Interviewer: The target is a peptidyl-prolyl cis-trans isomerase from Bacteroidota.

Target sequence: MRELLKISSFLLLSFLLLSCGEEEKKPRTRPYTTEEVKEASKQMGQWDSQRQKDEIEMYIKNHGWEMKETGTGLYYMYMKNGAGEAAKDHDQVFVSYKVFLLSGTLCYSSETDGPRVVRIGSDYVESGLHEALKMMKVGDQLRVILPSHLAHGLTGDDDKIPPRSSVLYEIELLEKK

Starting minibinder: MSPEEKKAQVAKLMNLLKMAKQLAKEEKELAKKYGPSKKNKKKSKEYKQMIKEIEQMIKSLSQ

Co-folded model of the target and the binder:
Amino acid sequence: MRELLKISSFLLLSFLLLSCGEEEKKPRTRPYTTEEVKEASKQMGQWDSQRQKDEIEMYIKNHGWEMKETGTGLYYMYMKNGAGEAAKDHDQVFVSYKVFLLSGTLCYSSETDGPRVVRIGSDYVESGLHEALKMMKVGDQLRVILPSHLAHGLTGDDDKIPPRSSVLYEIELLEKK
Amino acid sequence: MSPEEKKAQVAKLMNLLKMAKQLAKEEKELAKKYGPSKKNKKKSKEYKQMIKEIEQMIKSLSQ
């Protein structure tokens, strides 16, 4: 049994649960505090975030891609550089897109549903999509991977994107107004 | 702690247990898809330890 694994989990939960110091002769008899439960929930969130990051990085490596990561945790690469005007906050943009799960499942496509119209900063779309559009020029083709906190979060989209899912977007910025 | 507060804590811990078990399952699925690794095995042990600790907390509060 490896001691590092025990120390990591034990340190977070055990220290929060043992407020008065160490007395190991008897099993713990007091109920866990609300704060101790909150710390366990925080740890689970951190593990879920790290799991998604690990999955994204393995996915990228498996495809042989070289992607950059932003400070928000968005991963991107340009597939084609456009020569048109850069998109900005409040612009109305027209995009073609494909949205995949990292399983390879195609969830949505502009080939089926038509181009999407987004007013940057105003429309109710995933925050990672707003971030991606603001780094594009007209004519750009961008590949973006969004962890769930930049996409559809803990609940998913109540359709084709499950809870806690990372998503791959392939986006072309067709025009802006 | 009141019996109502104890029930609320048990409910929160049951949700955490469900999430911990799901994380462990997802880690196993990643290992199946991309091959096992030293990092993957370490994370699987961490999840198992957390599951055990949450189960002990639930048992303690249920007595």
């Amino acid at each position: 049994m490896r001691e590092l694994l025990k120390i990591s989990s034990f340190l977070l939960l055990s220290f929060l649960l043992l407020s008065c110091g160490e007395e190991e002769k008897k099993p713990r008899t007091r109920p866990y505090t609300t704060e101790e439960v909150k710390e366990a929930s925080k740890q689970m969130g951190q593990w879920d975030s790290q799991r998604q990051k690990d999955e994204i990085e393995m996915y990228i490596k498996n495809h042989g891609w070289e992607m950059k990561e932003t400070g928000t945790g968005l991963y991107y690469m340009y597939m084609k550089n456009g020569a048109g005007e850069a998109a900005k906050d409040h612009d109305q943009v027209f995009v073609s897109y494909k949205v995949f799960l990292l399983s390879g499942t195609l969830c949505y496509s502009s080939e089926t549903d038509g181009p999407r119209v987004v007013r940057i900063g105003s429309d109710y779309v995933e925050s990672g999509l707003h971030e991606a559009l603001k780094m594009m020029k007209v004519g750009d083709q961008l590949r973006v991977i969004l962890p769930s906190h930049l996409a559809h979060g803990l609940t998913g989209d109540d359709d084709k994107i499950p809870p806690r899912s990372s998503v791959l977007y392939e986006i072309e910025l067709l025009e802006k107004k | 702690m009141s019996p109502e507060e104890k029930k609320a804590q048990v409910a929160k811990l049951m949700n955490l247990l469900k999430m911990a078990k799901q994380l462990a399952k997802e880690e196993k699925e990643l290992a199946k898809k991309y091959g096992p690794s030293k990092k993957n095995k370490k994370k699987s042990k961490e999840y198992k330890q957390m599951i055990k600790e949450i189960e002990q907390m639930i048992k303690s509060l249920s007595q």

Designer: All structures and effects here are computed predictions, and none has been confirmed by experiment.

Interviewer: The binder's E27, in helix 1, only grazes target R51. Is E27Y a good idea or a bad one?

Designer: A good idea: predicted affinity rises, and this becomes the working design. The tyrosine lies against target R51 and D54 and hydrogen-bonds to D54. Offering both a broad ring and a hydroxyl probably outweighs the loss of binder K43's salt bridge to D54.

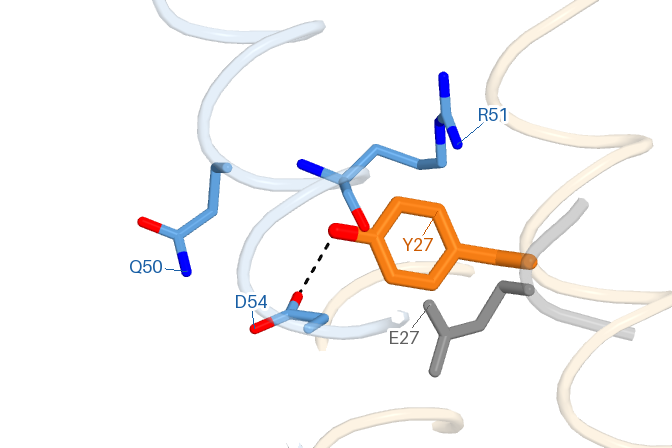
E27Y beside target Q50, R51 and D54, with the old side chain gray, the new one orange and target residues blue. Each close-up shows one of several predicted models, with close polar atoms joined by dashes; the text follows the consensus of the predictions, so the two can differ.

Interviewer: Binder K33 hydrogen-bonds to the backbone of target L102, and M50 in helix 2 rests on target W47. How do K33R and M50Q look together?

Designer: Unremarkable, with predicted binding about the same, so neither is kept. Arginine trades the backbone bond for a salt bridge to target E55 and contact with S103, while glutamine still reaches W47. The exchanges may simply be even.

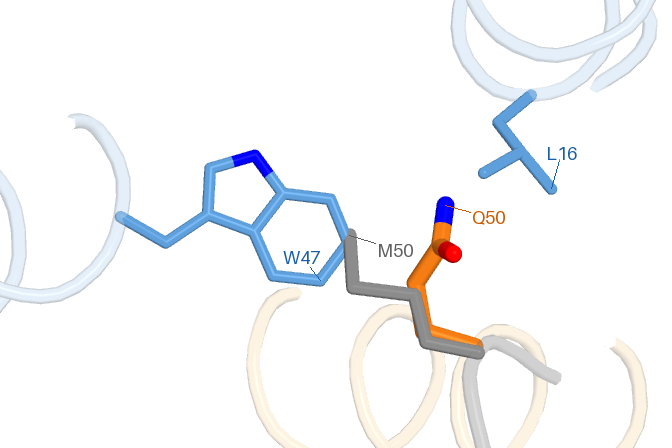
M50Q with target L16 and W47.

Interviewer: Binder E26 forms salt bridges with target R51 and R164, though it sits near the like-charged D48. Is E26W favourable?

Designer: No, strongly unfavourable in the prediction, and it is dropped. The binder has no reliable placement, so I can't describe new contacts. Presumably a bulky, neutral ring cannot replace an acid between arginines.

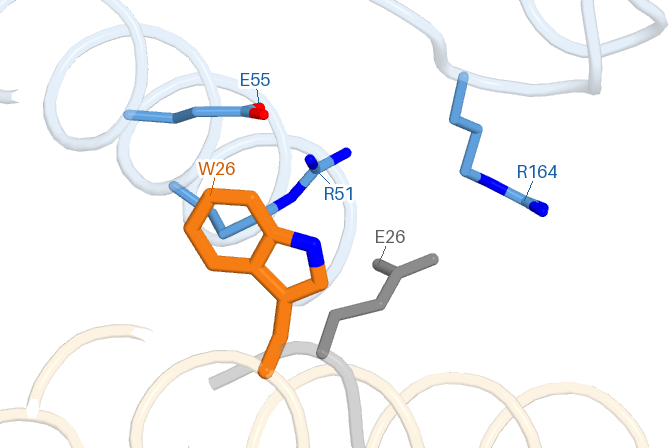
E26W with target R51, E55 and R164.

Interviewer: Binder N15 has no lasting target contact, while L30 nestles against target E55 and M58. N15Q with L30V: good idea or bad?

Designer: Bad; predicted binding drops sharply, and we discard both. Again the model cannot place the binder confidently. I suspect valine, which is shorter and less suited to a helix, but the changes aren't separated.

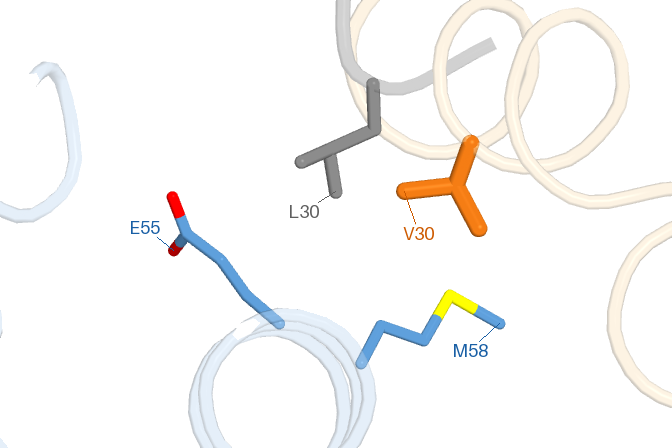
L30V with target E55 and M58.

Interviewer: Binder Q9 brushes target T34 and V37, and binder Q56 brushes target Y32. How does Q9L with Q56E look?

Designer: Promising: predicted binding improves, and both join the working design. Leucine settles onto T34 and V37, while the glutamate stays marginal. Better hydrophobic packing is the likelier explanation, though neither change appears alone.

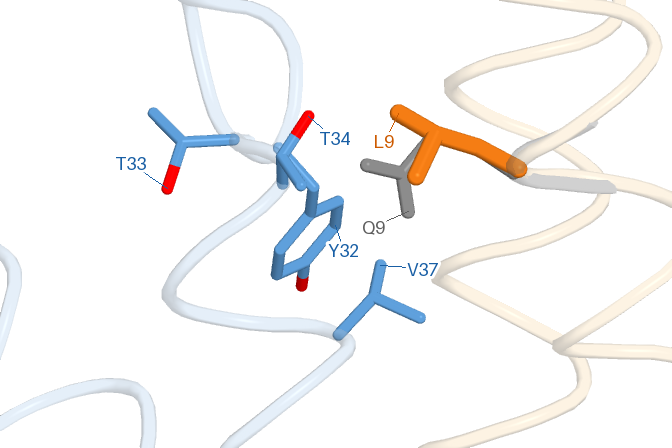
Q9L with target Y32, T33, T34 and V37, the old binder overlaid on the new pose.

Interviewer: Binder E53 just skims target F15. Could you say whether E53K is favourable?

Designer: It is predicted to be neutral, so the working design stands. Lysine finds no stable partner, which suggests that the charge here matters little.

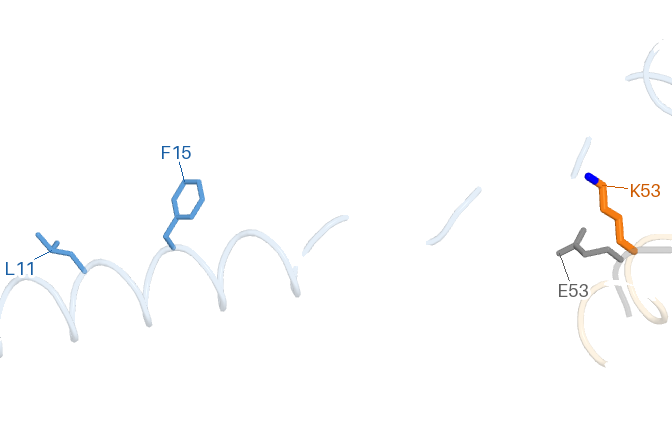
E53K with target L11 and F15.

Interviewer: Now E53K comes with K12V and M19L. Binder K12 grazes target V37, and M19 lies against target M44 and D48. Good idea or bad?

Designer: Good, with higher predicted affinity, and all three are carried forward. Valine sits against V37, and leucine keeps M44 while exchanging D48 for target R164. Binder M50 and M57 also pick up target Q43 and E36, respectively. Since E53K was neutral alone, the gain probably comes from one or both hydrophobic changes.

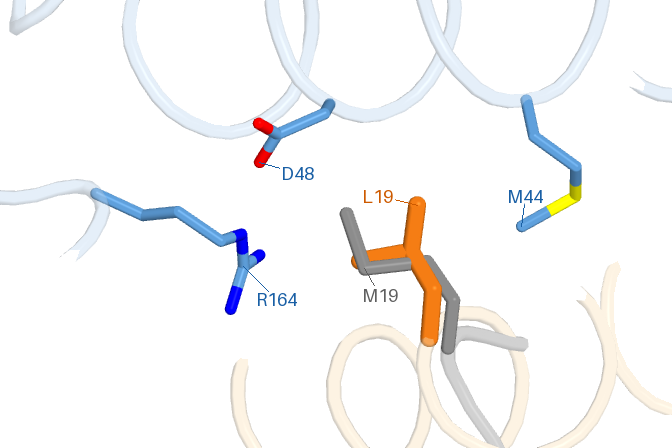
M19L with target M44, D48 and R164.

Interviewer: Binder K18 makes no consistent contact with the target. How does K18E look?

Designer: Unremarkable; predicted binding is essentially unchanged, and we leave it out. The glutamate also stays off the interface. Binder Q22 gains a hydrogen bond to target R164, to no evident benefit.

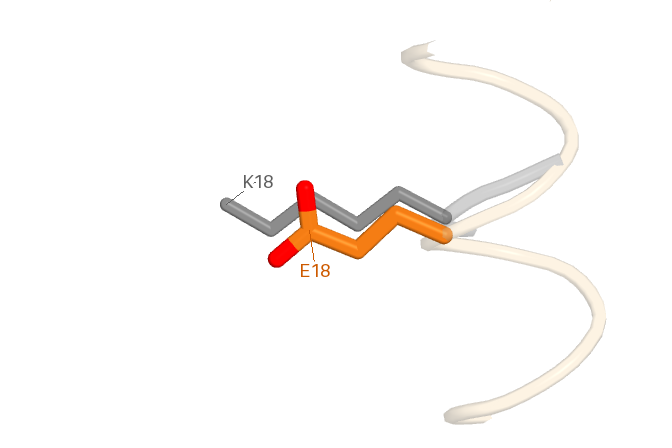
K18E, with no target residue close enough to draw.

Interviewer: Suppose K18E comes with N40S and S44N in helix 2. Binder N40 skims target M58, and S44 has no regular partner. Is that favourable?

Designer: Neither favourable nor harmful in the prediction, so none is kept. The Q22 bond reappears, but no new side chain engages the target, which probably explains the tolerance.

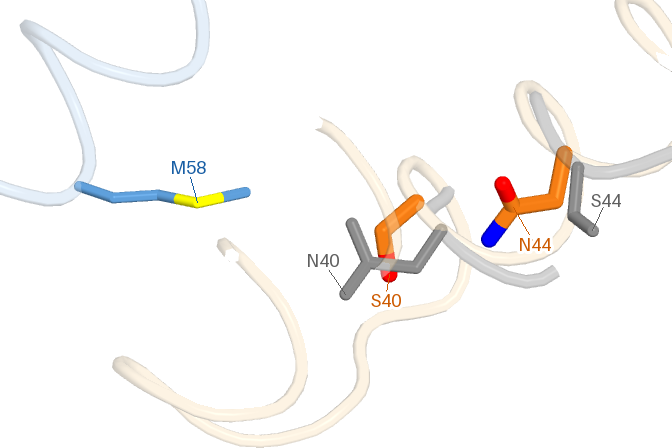
N40S and S44N with target M58.

Interviewer: Back to binder E26, paired with target R51 and R164 near D48. E26K: good idea or bad?

Designer: Bad; predicted binding falls steeply, and E26 stays. Lysine still touches R51 and forms a salt bridge with target E55, but the arginine pairings go, as does binder V12's contact with target V37. Taken with E26W, this suggests the site wants a negative charge despite D48.

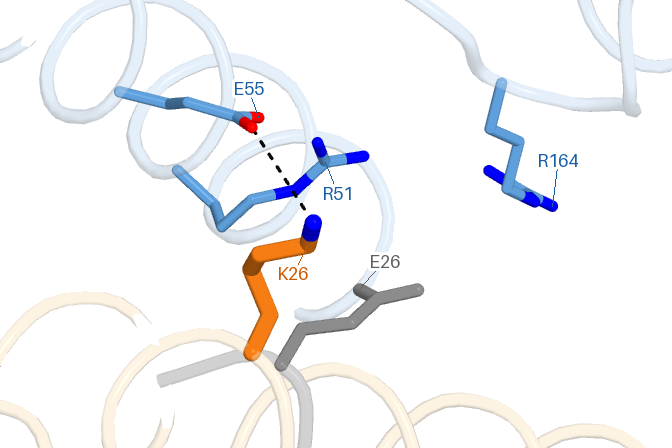
E26K with target R51, E55 and R164.

Interviewer: Binder Y34 lies across target M58, Y59 and N62, and binder E46 leans on target W47. How do Y34F and E46L look?

Designer: Poor; predicted binding deteriorates, so we pass. Both replacements keep the same partners, and binder K43 even regains its salt bridge to target D54. The contacts don't explain the decline or show which change is responsible.

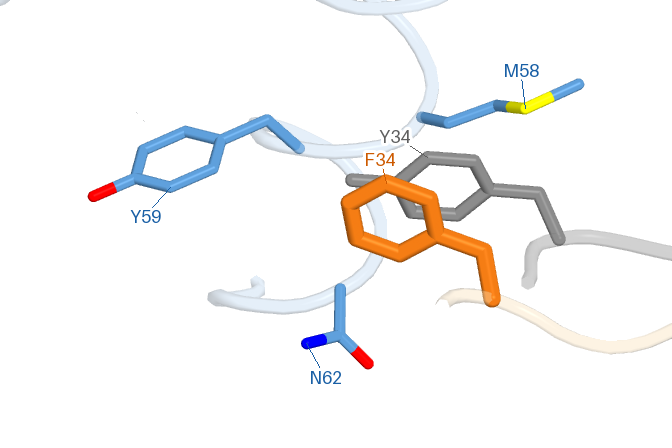
Y34F with target M58, Y59 and N62.

Interviewer: Is Y34R with K39W and K43Y favourable? Besides Y34's patch, this involves binder K39, salt-bridged to target D54, and K43, which grazes target Q50 and D54.

Designer: No, it is predicted to be far worse and is set aside. Arginine keeps only M58, tryptophan touches D54 without pairing charges, and tyrosine hardly reaches target W47 and Q50. Binder V12, Y27 and K33 lose contacts too. Giving up both the aromatic cover and the salt bridge plausibly loosens the fit.

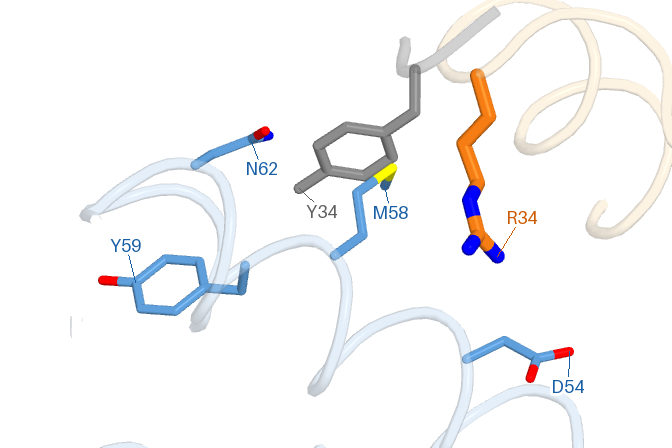
Y34R with target D54, M58, Y59 and N62.

Interviewer: Binder L13 meets target V37, L19 meets target M44 and R164, and Q22 brushes R164. Are L13S, L19Q and Q22Y a good idea?

Designer: A bad one; predicted binding drops a long way, and we keep none. Serine nearly lets go of V37, and glutamine retains only M44. Tyrosine lies against R164, while binder E26 loses its salt bridge there. Weaker hydrophobic packing, the broken charge pair, or both could be responsible.

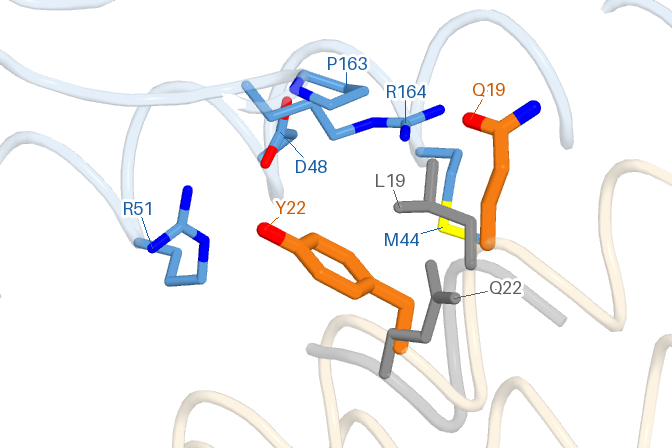
L19Q and Q22Y with target M44, D48, R51, P163 and R164.

Interviewer: How do L30I, E46A and M50S look? Binder L30 contacts target E55 and M58, E46 contacts target W47, and M50 spans target Q43, M44 and W47.

Designer: Very poor, with predicted binding much weaker, so they are dropped. Isoleucine keeps its partners and adds target R51, but alanine scarcely reaches W47 and serine loses Q43 and M44. Shrinking the side chains around W47 is a likely cost. Still, isoleucine branches near the backbone, as valine does, so position 30 may contribute.

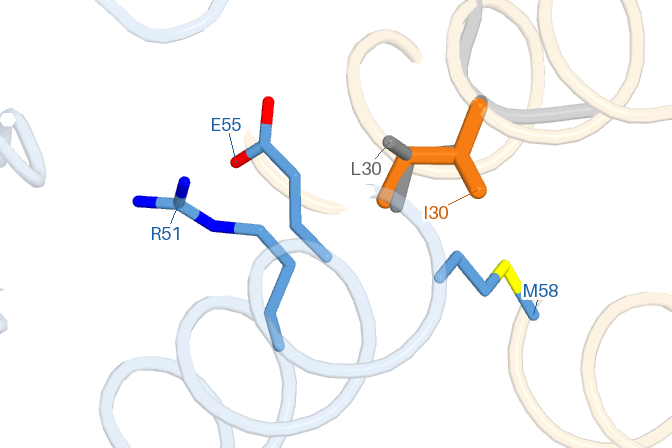
L30I with target R51, E55 and M58.

Interviewer: Binder S60 rests against target Y32. Is S60M favourable?

Designer: Neutral, by prediction, and serine stays. Methionine keeps Y32 and extends to target R28, but extra contact at this edge seems to be worth little.

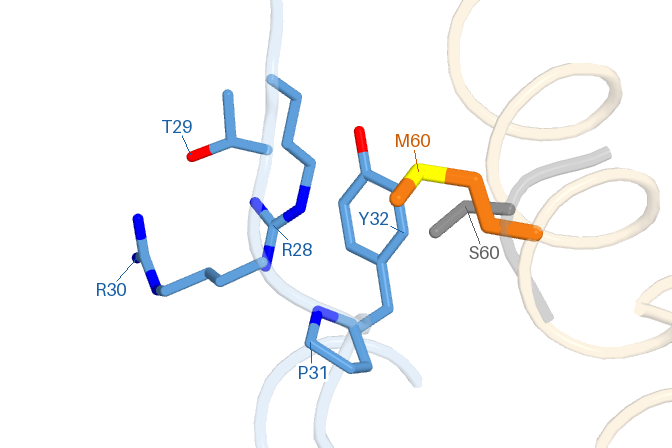
S60M with target R28, T29, R30, P31 and Y32.

Interviewer: Binder L16 sits against target A40, S41 and M44, while binder E56 grazes target Y32. L16E with E56Q: good idea or bad?

Designer: Bad; predicted binding falls heavily, and neither is kept. The binder adopts a different pose, with the new glutamate salt-bridged to target R51 and close to the like-charged D48, and the glutamine off the target. Most likely the leucine's snug site cannot accept a charge, though E56Q isn't isolated.

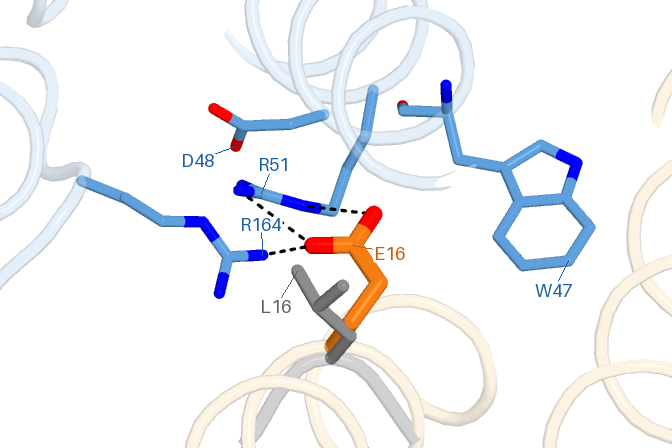
L16E with target W47, D48, R51 and R164, the old binder overlaid on the new pose.

Interviewer: Which design comes out best overall?

Designer: The working design with Q9L, K12V, M19L, E27Y, E53K and Q56E. It is predicted to bind far better than the start, with a confidently modelled interface.

Final sequence: MSPEEKKALVAVLMNLLKLAKQLAKEYKELAKKYGPSKKNKKKSKEYKQMIKKIEEMIKSLSQ

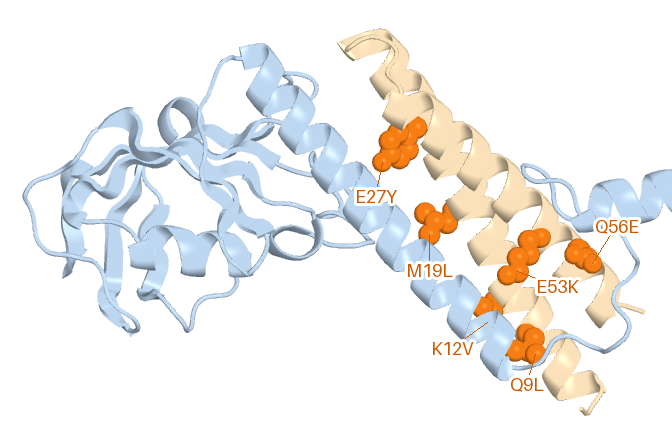
The whole final complex, with the target pale blue, the binder pale orange and side chains that differ from the start as orange spheres.

Interviewer: What does this target want from a binder?

Designer: The predictions favor hydrophobic side chains at binder positions 9, 12, 13, 16 and 19, following the target helix from T34 through V37 to M44. Further along they favor glutamate at 26 for target R51 and R164, and tyrosine at 27 for R51 and D54. Those two preferences rest on single changes, so they are the clearest.

With less certainty, they favor keeping binder L30 and Y34 around target M58, binder K39 beside target D54, and a long side chain at binder position 50 against target W47. Binder positions 18, 40, 44, 53 and 60 tolerate the changes tried.

Avoid losing the acid at 26, and be wary of polar replacements for the leucines in helix 1 or of trimming the side chains around target W47. A new salt bridge or extra contact does not by itself improve predicted binding, especially when an established interaction is lost along the way.